Client: How does this starting nanobody sit on its target, an ArsR family transcriptional regulator from Rathayibacter?

Target: MSEYVRPANLTEALDRAIDVLGNRVKVAALLALQEGGATGTELAARLGVSQVLVRYHLVALERLGILTVEPPRSEVDVRRRYFHVDRSALACLVDALNVVLSNTSTEMLPIGGASRTSGLGRADRPAR

Starting nanobody: QVQLQESGGGLVQPGGSLRLSCAASGDTSNVFSVGWYRQAPGHQRELVAVKIVGSSPRYTESVKGRFTISRDNARKMVYLQMNSLKPEDTAVYYCNAEGFSDDDDNPEAISYWGQGTQVTVSS

Modelled complex:
Amino acid sequence: MSEYVRPANLTEALDRAIDVLGNRVKVAALLALQEGGATGTELAARLGVSQVLVRYHLVALERLGILTVEPPRSEVDVRRRYFHVDRSALACLVDALNVVLSNTSTEMLPIGGASRTSGLGRADRPAR
Amino acid sequence: QVQLQESGGGLVQPGGSLRLSCAASGDTSNVFSVGWYRQAPGHQRELVAVKIVGSSPRYTESVKGRFTISRDNARKMVYLQMNSLKPEDTAVYYCNAEGFSDDDDNPEAISYWGQGTQVTVSS
């Protein structure tokens, strides 16, 4: 289990967006998957990174609901799964970053305009 | 399959240092996480240190600045350097690894554990 310090003004949605979109391997995998589904081995070859690193990040993205797998995890005795982007989930993740935009972000999130860090929504700790 | 064996535990004085070693055997090419846990009598097993591929090591708060995890892939070894030891560090220390078991591109994580090594910090 990993432990990290999370600043008090970060919602779960914003923290998740930073975890994903602040990580080079995760973003590169998402870009590659826009062209269609792929296995971890295919993505590792395309991205020029180790299979274990790619597989770790693909499984992390799947756990967050950003990727789905084919066949689904409910099917047993599967030897190969293809990862696909859930475009709706990804769009929601990207939209979570919009709170960084000034007063519009503050008014759309009822965290309180007097929060001590209303403008502090940037990614400070990239996910690995 | 991965098998883990700890060594390097023992009796040490407060303020002393000790280095734990964890030898891995089997196919370690799919291991994405290595770590150390500890369990004192009457307590739950707790995380001490973890190293995930592509990330900086992470430590439980009580050991930060005193303990360092490292990995030697060529020798299939994981180490925990423990400095400035305190009596509350007394516990059985367990090596842990997580990896993918699947060579067929169906990645599912599996957790492997050693049998533990005793560390006792006593004046």
């Amino acid at each position: 289990m990993s432990e990290y310090v999370r600043p008090a003004n970060l919602t779960e949605a914003l923290d998740r967006a930073i975890d994903v979109l602040g990580n080079r391997v995760k973003v590169a995998a998402l870009l590659a998957l826009q062209e269609g589904g792929a296995t971890g081995t295919e993505l590792a070859a395309r991205l020029g990174v180790s299979q274990v690193l790619v597989r770790y990040h693909l499984v992390a993205l799947e756990r967050l609901g950003i990727l789905t797998v084919e066949p689904p995890r409910s099917e047993v005795d599967v030897r190969r799964r293809y990862f696909h982007v859930d475009r709706s989930a990804l769009a929601c993740l990207v939209d979570a970053l919009n709170v960084v935009l000034s007063n519009t972000s503050t008014e759309m999130l009822p965290i309180g305009g007097a929060s001590r860090t209303s403008g502090l929504g940037r990614a400070d700790r990239p996910a690995r | 399959q991965v098998q883990l064996q700890e060594s390097g535990g023992g009796l040490v004085q407060p303020g002393g240092s000790l280095r734990l070693s964890c030898a891995a055997s089997g196919d370690t090419s799919n291991v994405f996480s290595v770590g150390w846990y500890r369990q004192a009598p009457g307590h739950q097993r707790e995380l001490v240190a973890v190293k995930i591929v592509g990330s900086s090591p992470r430590y439980t708060e009580s050991v930060k600045g005193r303990f360092t995890i490292s990995r030697d892939n060529a020798r299939k070894m994981v180490y925990l350097q423990m400095n400035s030891l305190k009596p509350e560090d007394t516990a059985v220390y367990y090596c842990n690894a997580e990896g993918f078991s699947d060579d067929d591109d169906n990645p599912e994580a599996i957790s492997y554990w050693g049998q533990g090594t005793q560390v006792t910090v006593s004046s």

Consultant: Mostly through CDR3. Binder residues 104 to 107 lie against an arginine-rich surface that includes target R55, R73 and R79 to R81. Binder F100 rests on the target helix running through V52 to V59, joined there by F32 of CDR1 and I52 and V53 of CDR2. Numbering is sequential along each chain, with no antibody scheme. All structures and binding changes here are computed predictions, not measurements.

Client: What about the CDR3 replacements D102→Y and D105→R?

Consultant: D102 has no lasting contact, while D105 hydrogen-bonds to target T39, T41 and the R81 backbone and forms a salt bridge with target R55. The mutant ranks far worse and has no reliable pose. An arginine facing target R55 would probably be repelled, though neither replacement is tested alone.

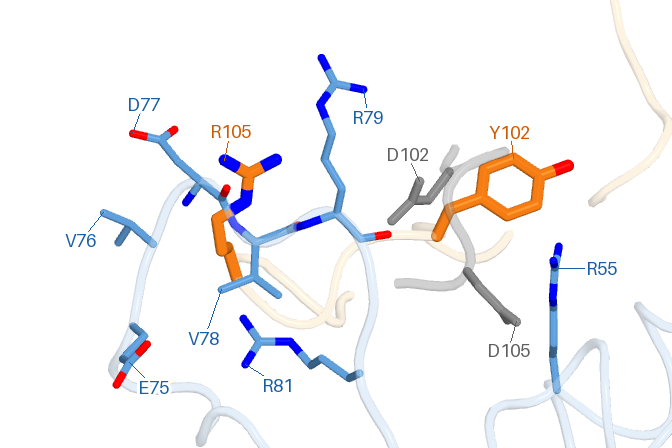
D102→Y and D105→R overlaid on the earlier pose near target R55, R79 and R81, with old side chains gray, new ones orange and target residues blue. Each close-up shows one of several predicted models, with close polar atoms joined by dashes; a bond that most other predictions lack is treated as absent in the text.

Client: And I52→T with S56→T, in CDR2?

Consultant: I52 leans on target Y56, and binder S56 has no regular partner. The ranking is essentially unchanged, so the starting design remains the incumbent, the best so far. T52 still meets target Y56 and T56 stays free, suggesting that a smaller side chain can supply this contact.

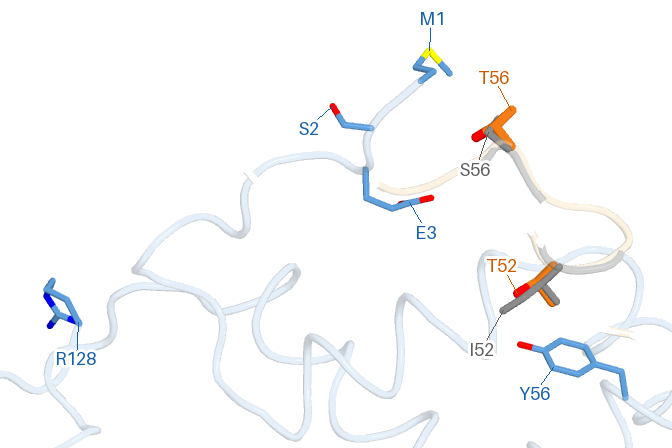
I52→T and S56→T, with target Y56 and M1 to E3.

Client: What does E108→D do?

Consultant: It shortens a CDR3 acid with no consistent target contact, and it is expected to hurt. The mutant cannot be placed with confidence, and the starting contacts do not explain why.

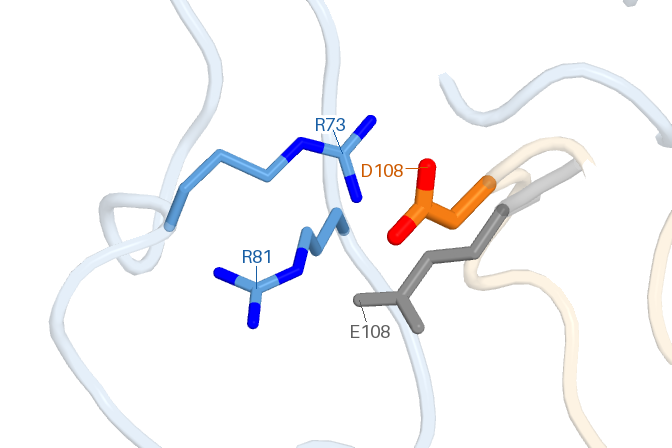
E108→D, with target R73 and R81.

Client: How about V50→M?

Consultant: V50, in CDR2, also lacks a steady partner on the target. This mutant ranks far worse, with no dependable pose. The longer methionine might disturb the nanobody's own packing, but the contacts offer no evidence.

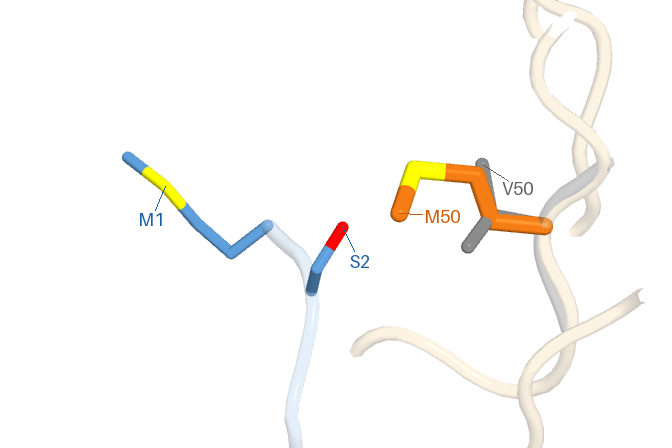
V50→M overlaid on the earlier pose, with target M1 and S2.

Client: What happens with V53→I?

Consultant: V53 rests against target L53. The replacement is expected to help, and this mutant becomes the incumbent. I53 reaches target V52 as well as L53, although binder N30 loses its hydrogen bond to target R55. The extra carbon probably covers more of the helix's hydrophobic patch.

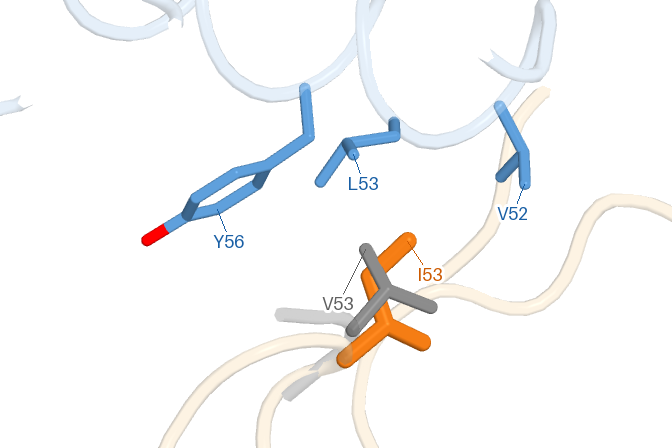
V53→I, with target V52, L53 and Y56.

Client: And E108→D on that background?

Consultant: Here E108 just grazes target R73. The mutant ranks far worse, again without a trustworthy pose. Glutamate's reach toward the target's arginines may matter, though so faint a contact is thin support.

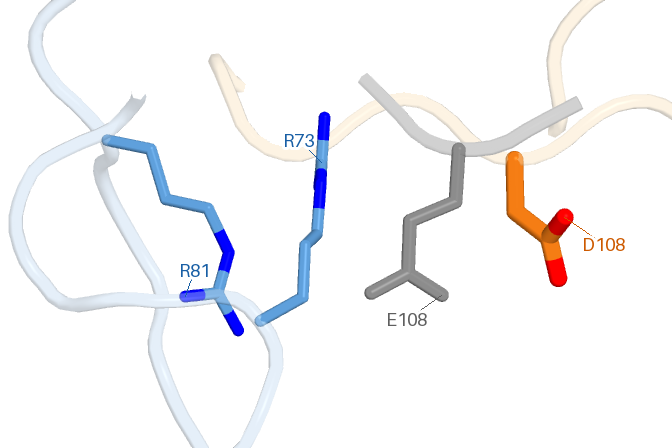
E108→D in the I53 design, with target R73 and R81.

Client: What about D105→E?

Consultant: D105 still links target T39, T41 and R55, and lies along target R80 and R81. Glutamate is expected to hurt badly, and no clear pose emerges. Since the charge is unchanged, the likely problem is length: an added methylene would push the carboxylate out of register with its partners.

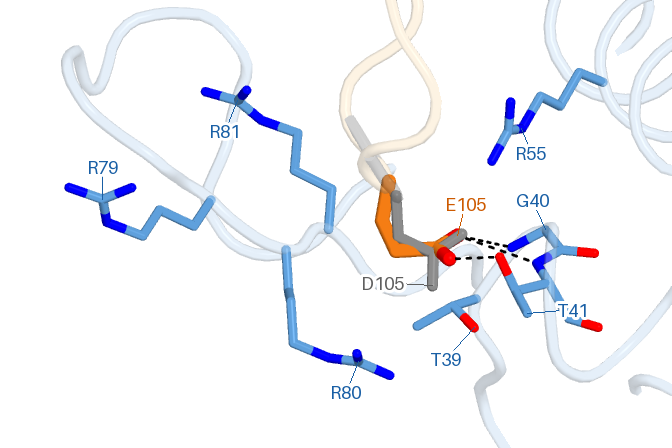
D105→E, with target T39, T41, R55 and R79 to R81.

Client: How does F32→Y fare in CDR1?

Consultant: F32 sits against target Y56. The mutant ranks worse. Y32 keeps that contact, but the binder shifts, perhaps to accommodate the added hydroxyl.

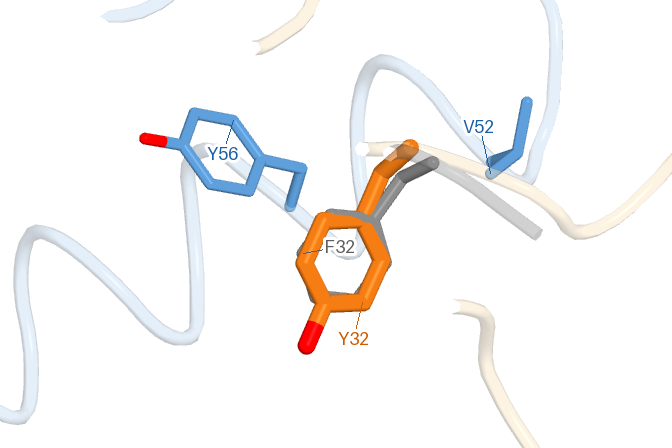
F32→Y, with target V52 and Y56.

Client: And P107→T in CDR3?

Consultant: P107 nestles against target R55, V59 and F83, and its backbone hydrogen-bonds to target R73. This mutant ranks far better and takes over as incumbent. In a shifted pose, T107 gives up target V59, keeps the rest and adds a side-chain hydrogen bond to R73. Binder N106 trades its side-chain bonds to target R73 and R81 for backbone bonds to R73, R79 and R81. Threonine plausibly supplies a useful hydroxyl while freeing a loop that proline constrained.

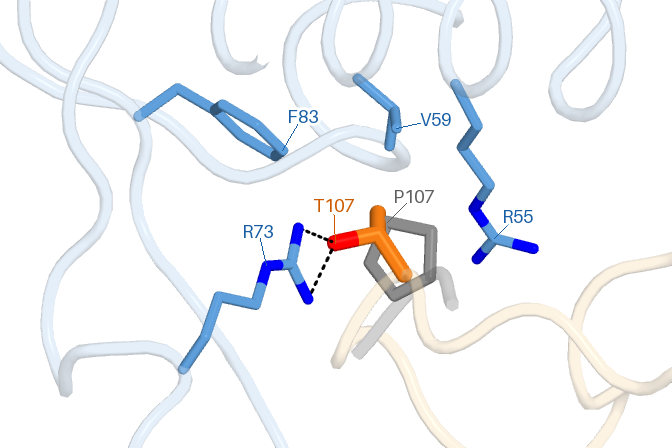
P107→T, with target R55, V59, R73 and F83.

Client: What comes of N106→S with A109→V?

Consultant: Besides those backbone bonds, N106 touches target V78 and R79 and hydrogen-bonds to the V78 backbone. A109 has no stable contact. The pair ranks better, and both are carried forward. S106 keeps the backbone bonds but releases target V78, V109 brushes target V59 and R63, and the backbone of binder D104 gains a bond to target R55. A smaller residue at 106 may let the loop settle, but the credit cannot be divided.

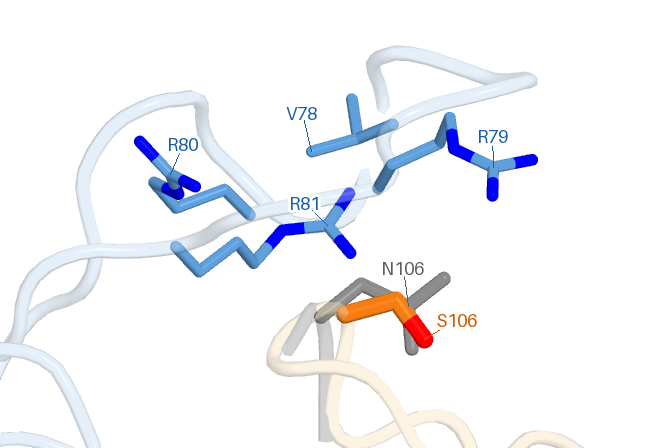
N106→S, with target V78 to R81.

Client: What about F32→K with D104→P?

Consultant: F32 meets target Y56, while D104 lies against target R79 and bonds through its backbone to target R55. Together the replacements are expected to hurt greatly, leaving no credible pose. Lysine removes an aromatic contact and proline restricts the backbone, so either could be responsible.

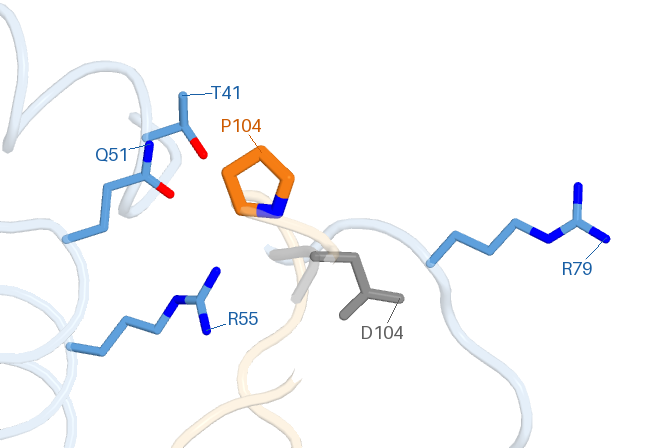
D104→P, with target T41, Q51, R55 and R79.

Client: And S106→N with T107→P?

Consultant: These restore the starting residues. S106 makes backbone bonds to target R73, R79 and R81, and T107 engages target R55, R73 and F83. The mutant ranks far worse. The pose moves, N106 returns to side-chain bonding, and P107 touches only target R55. Binder K64 meets target E3, but binder E108 loses the salt bridges it makes to target R73 and R81 in the incumbent. This fits the idea that these positions set how the surrounding loop sits.

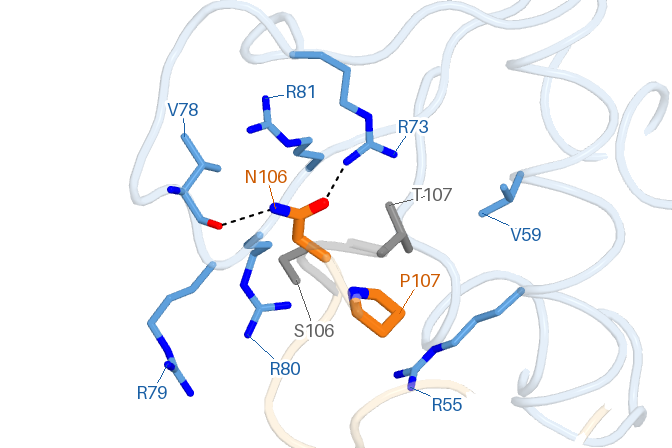
S106→N and T107→P, with target R55, R73 and V78 to R81.

Client: How do S29→I and Y59→F do?

Consultant: S29, in CDR1, skims target V52, and Y59, in CDR2, has no persistent contact. They are expected to make little difference, and the incumbent stays. I29 still only skims the target and F59 gains no partner, so both seem peripheral.

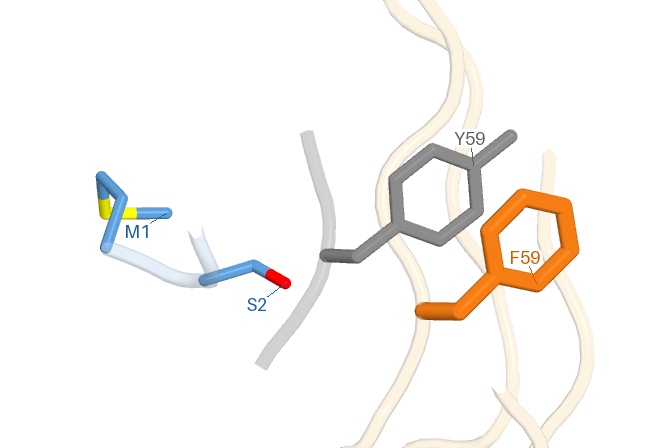
Y59→F, with target M1 and S2.

Client: What does T107→D do?

Consultant: T107 hydrogen-bonds to target R73 and rests on target R55 and F83. Aspartate ranks far worse. It forms a salt bridge with R55 and keeps F83, but lets go of R73. As the pose shifts, binder E108 loses its salt bridges and binder D105 its packing against target T41. The new charge pair seems to draw the loop away from a more valuable network.

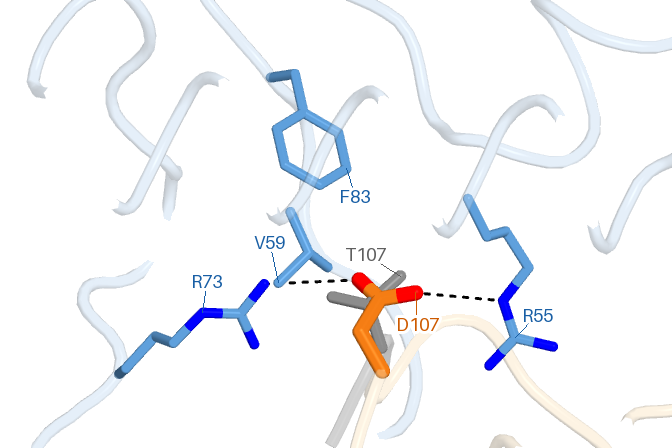
T107→D, with target R55, V59, R73 and F83.

Client: And D105→Y?

Consultant: D105 holds target T39, T41 and R55, and pairs its backbone with target R79 and R81. Tyrosine is expected to hurt severely. In a displaced pose, Y105 lies on target R79 and R80 and bonds to R73, R79 and R81, but the threonine bonds and salt bridge are gone. The ring is probably too large for the aspartate's site, and new contacts elsewhere do not compensate.

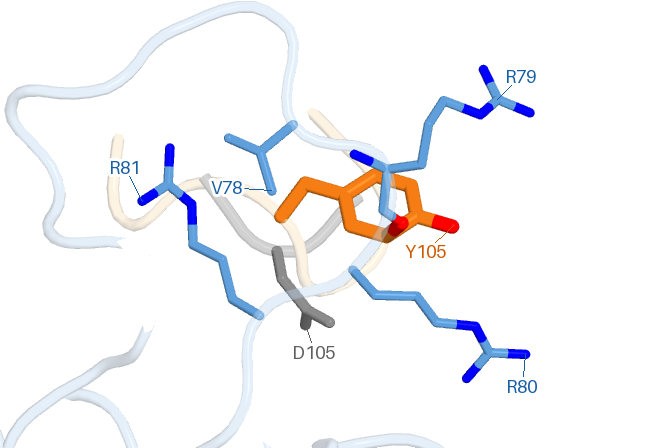
D105→Y, with the old binder overlaid on the new pose beside target V78 to R81.

Client: What about N30→R with F100→M?

Consultant: N30, in CDR1, lightly touches target V52 and R55, while F100 spans target V52, R55, Y56 and V59. The mutant ranks far worse. The binder shifts, R30 makes a backbone bond to target Y56, and M100 retains only R55 and Y56. Losing the ring's broad coverage is a plausible cause, but so is adding a positive charge near target R55.

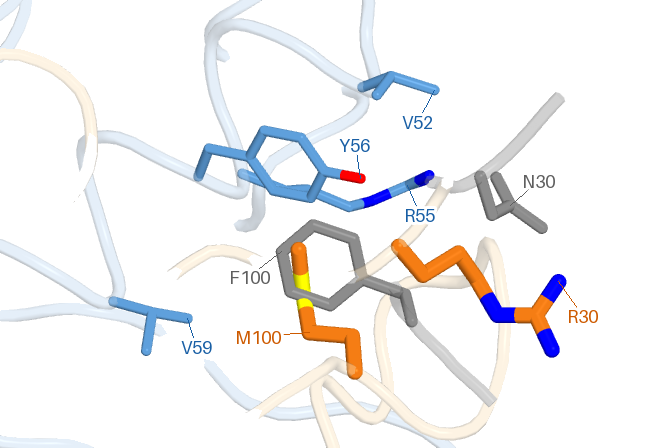
N30→R and F100→M, with target V52, R55, Y56 and V59.

Client: How does I52→P fare?

Consultant: I52 contacts target Y56. Proline ranks about level with the incumbent and is not kept. P52 preserves the contact in an adjusted pose, where binder S55 bonds to target Y56 and binder E98 pairs with target R63, while binder F100 loses target V52. The gains and losses may cancel.

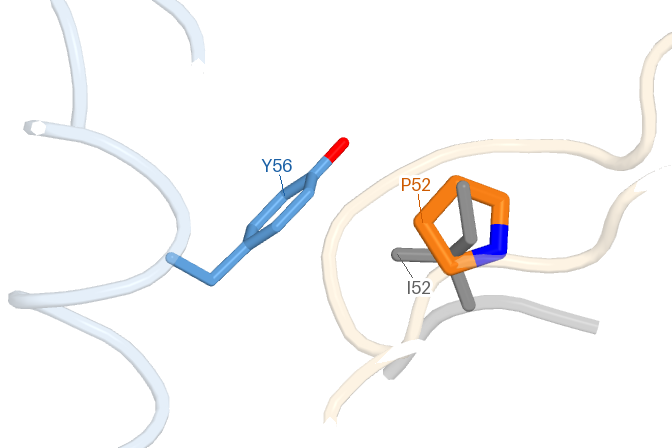
I52→P, with target Y56.

Client: And D105→L with T107→Q?

Consultant: The side chain of D105 bonds to target T39, T41 and R55, and T107 contacts target R55, R73 and F83. This mutant ranks far worse and adopts a different pose. L105 keeps only packing on target R80 and a backbone bond to R81, while Q107 directs its side-chain bond to target R55 instead of R73. Losing the aspartate probably matters, given the single replacements there, though glutamine may contribute.

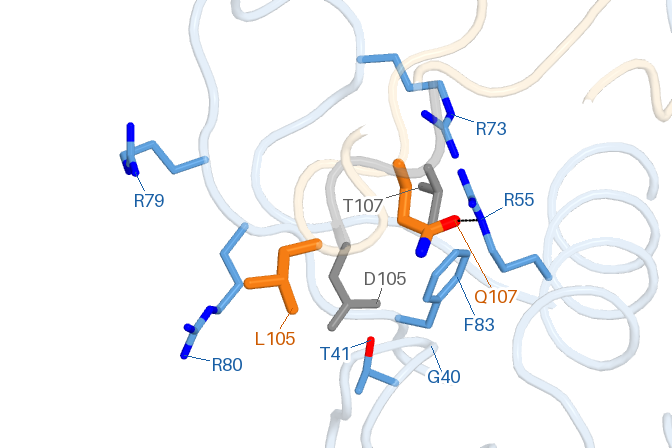
D105→L and T107→Q, with target T41, R55, R73, R80 and F83.

Client: Which design is best overall?

Consultant: The incumbent carrying V53→I, N106→S, P107→T and A109→V. It ranks far better than the start, and its interface is predicted with confidence.

Final nanobody: QVQLQESGGGLVQPGGSLRLSCAASGDTSNVFSVGWYRQAPGHQRELVAVKIIGSSPRYTESVKGRFTISRDNARKMVYLQMNSLKPEDTAVYYCNAEGFSDDDDSTEVISYWGQGTQVTVSS

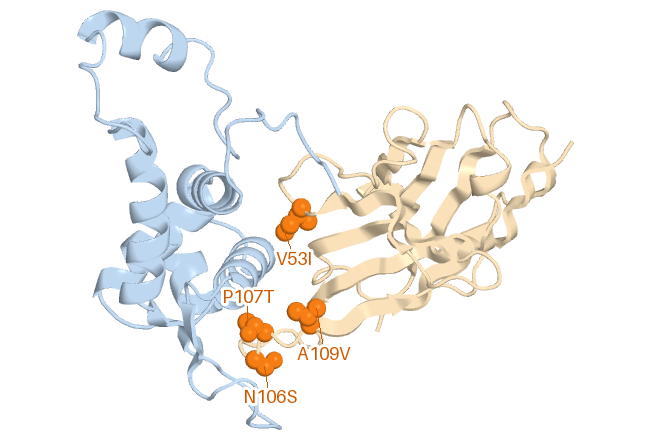
The whole final complex, with the target pale blue, the binder pale orange and side chains that differ from the start as orange spheres.

Client: So what does this target want from a binder?

Consultant: The predictions favor a CDR3 fitted closely to the target's arginines. They favor aspartate at binder 105, short and charged, linking target T39, T41 and R55. Threonine at 107 offers a hydroxyl to target R73 while resting on R55 and F83. Glutamate at 108 reaches target R73 and R81. Serine at 106 bonds through its backbone, although its gain comes only in combination with V109.

Along the target helix, they favor hydrophobic cover: isoleucine at binder 53, phenylalanine at 32 and, less certainly, phenylalanine at 100. Binder 52 tolerates threonine or proline, and the replacements tried at 29, 56 and 59 appear neutral.

They argue against replacing binder D105, shortening E108, or placing methionine at 50, tyrosine at 32, or proline or aspartate at 107. Even on this positively charged surface, an acid appears to improve predicted binding only where its length and position fit.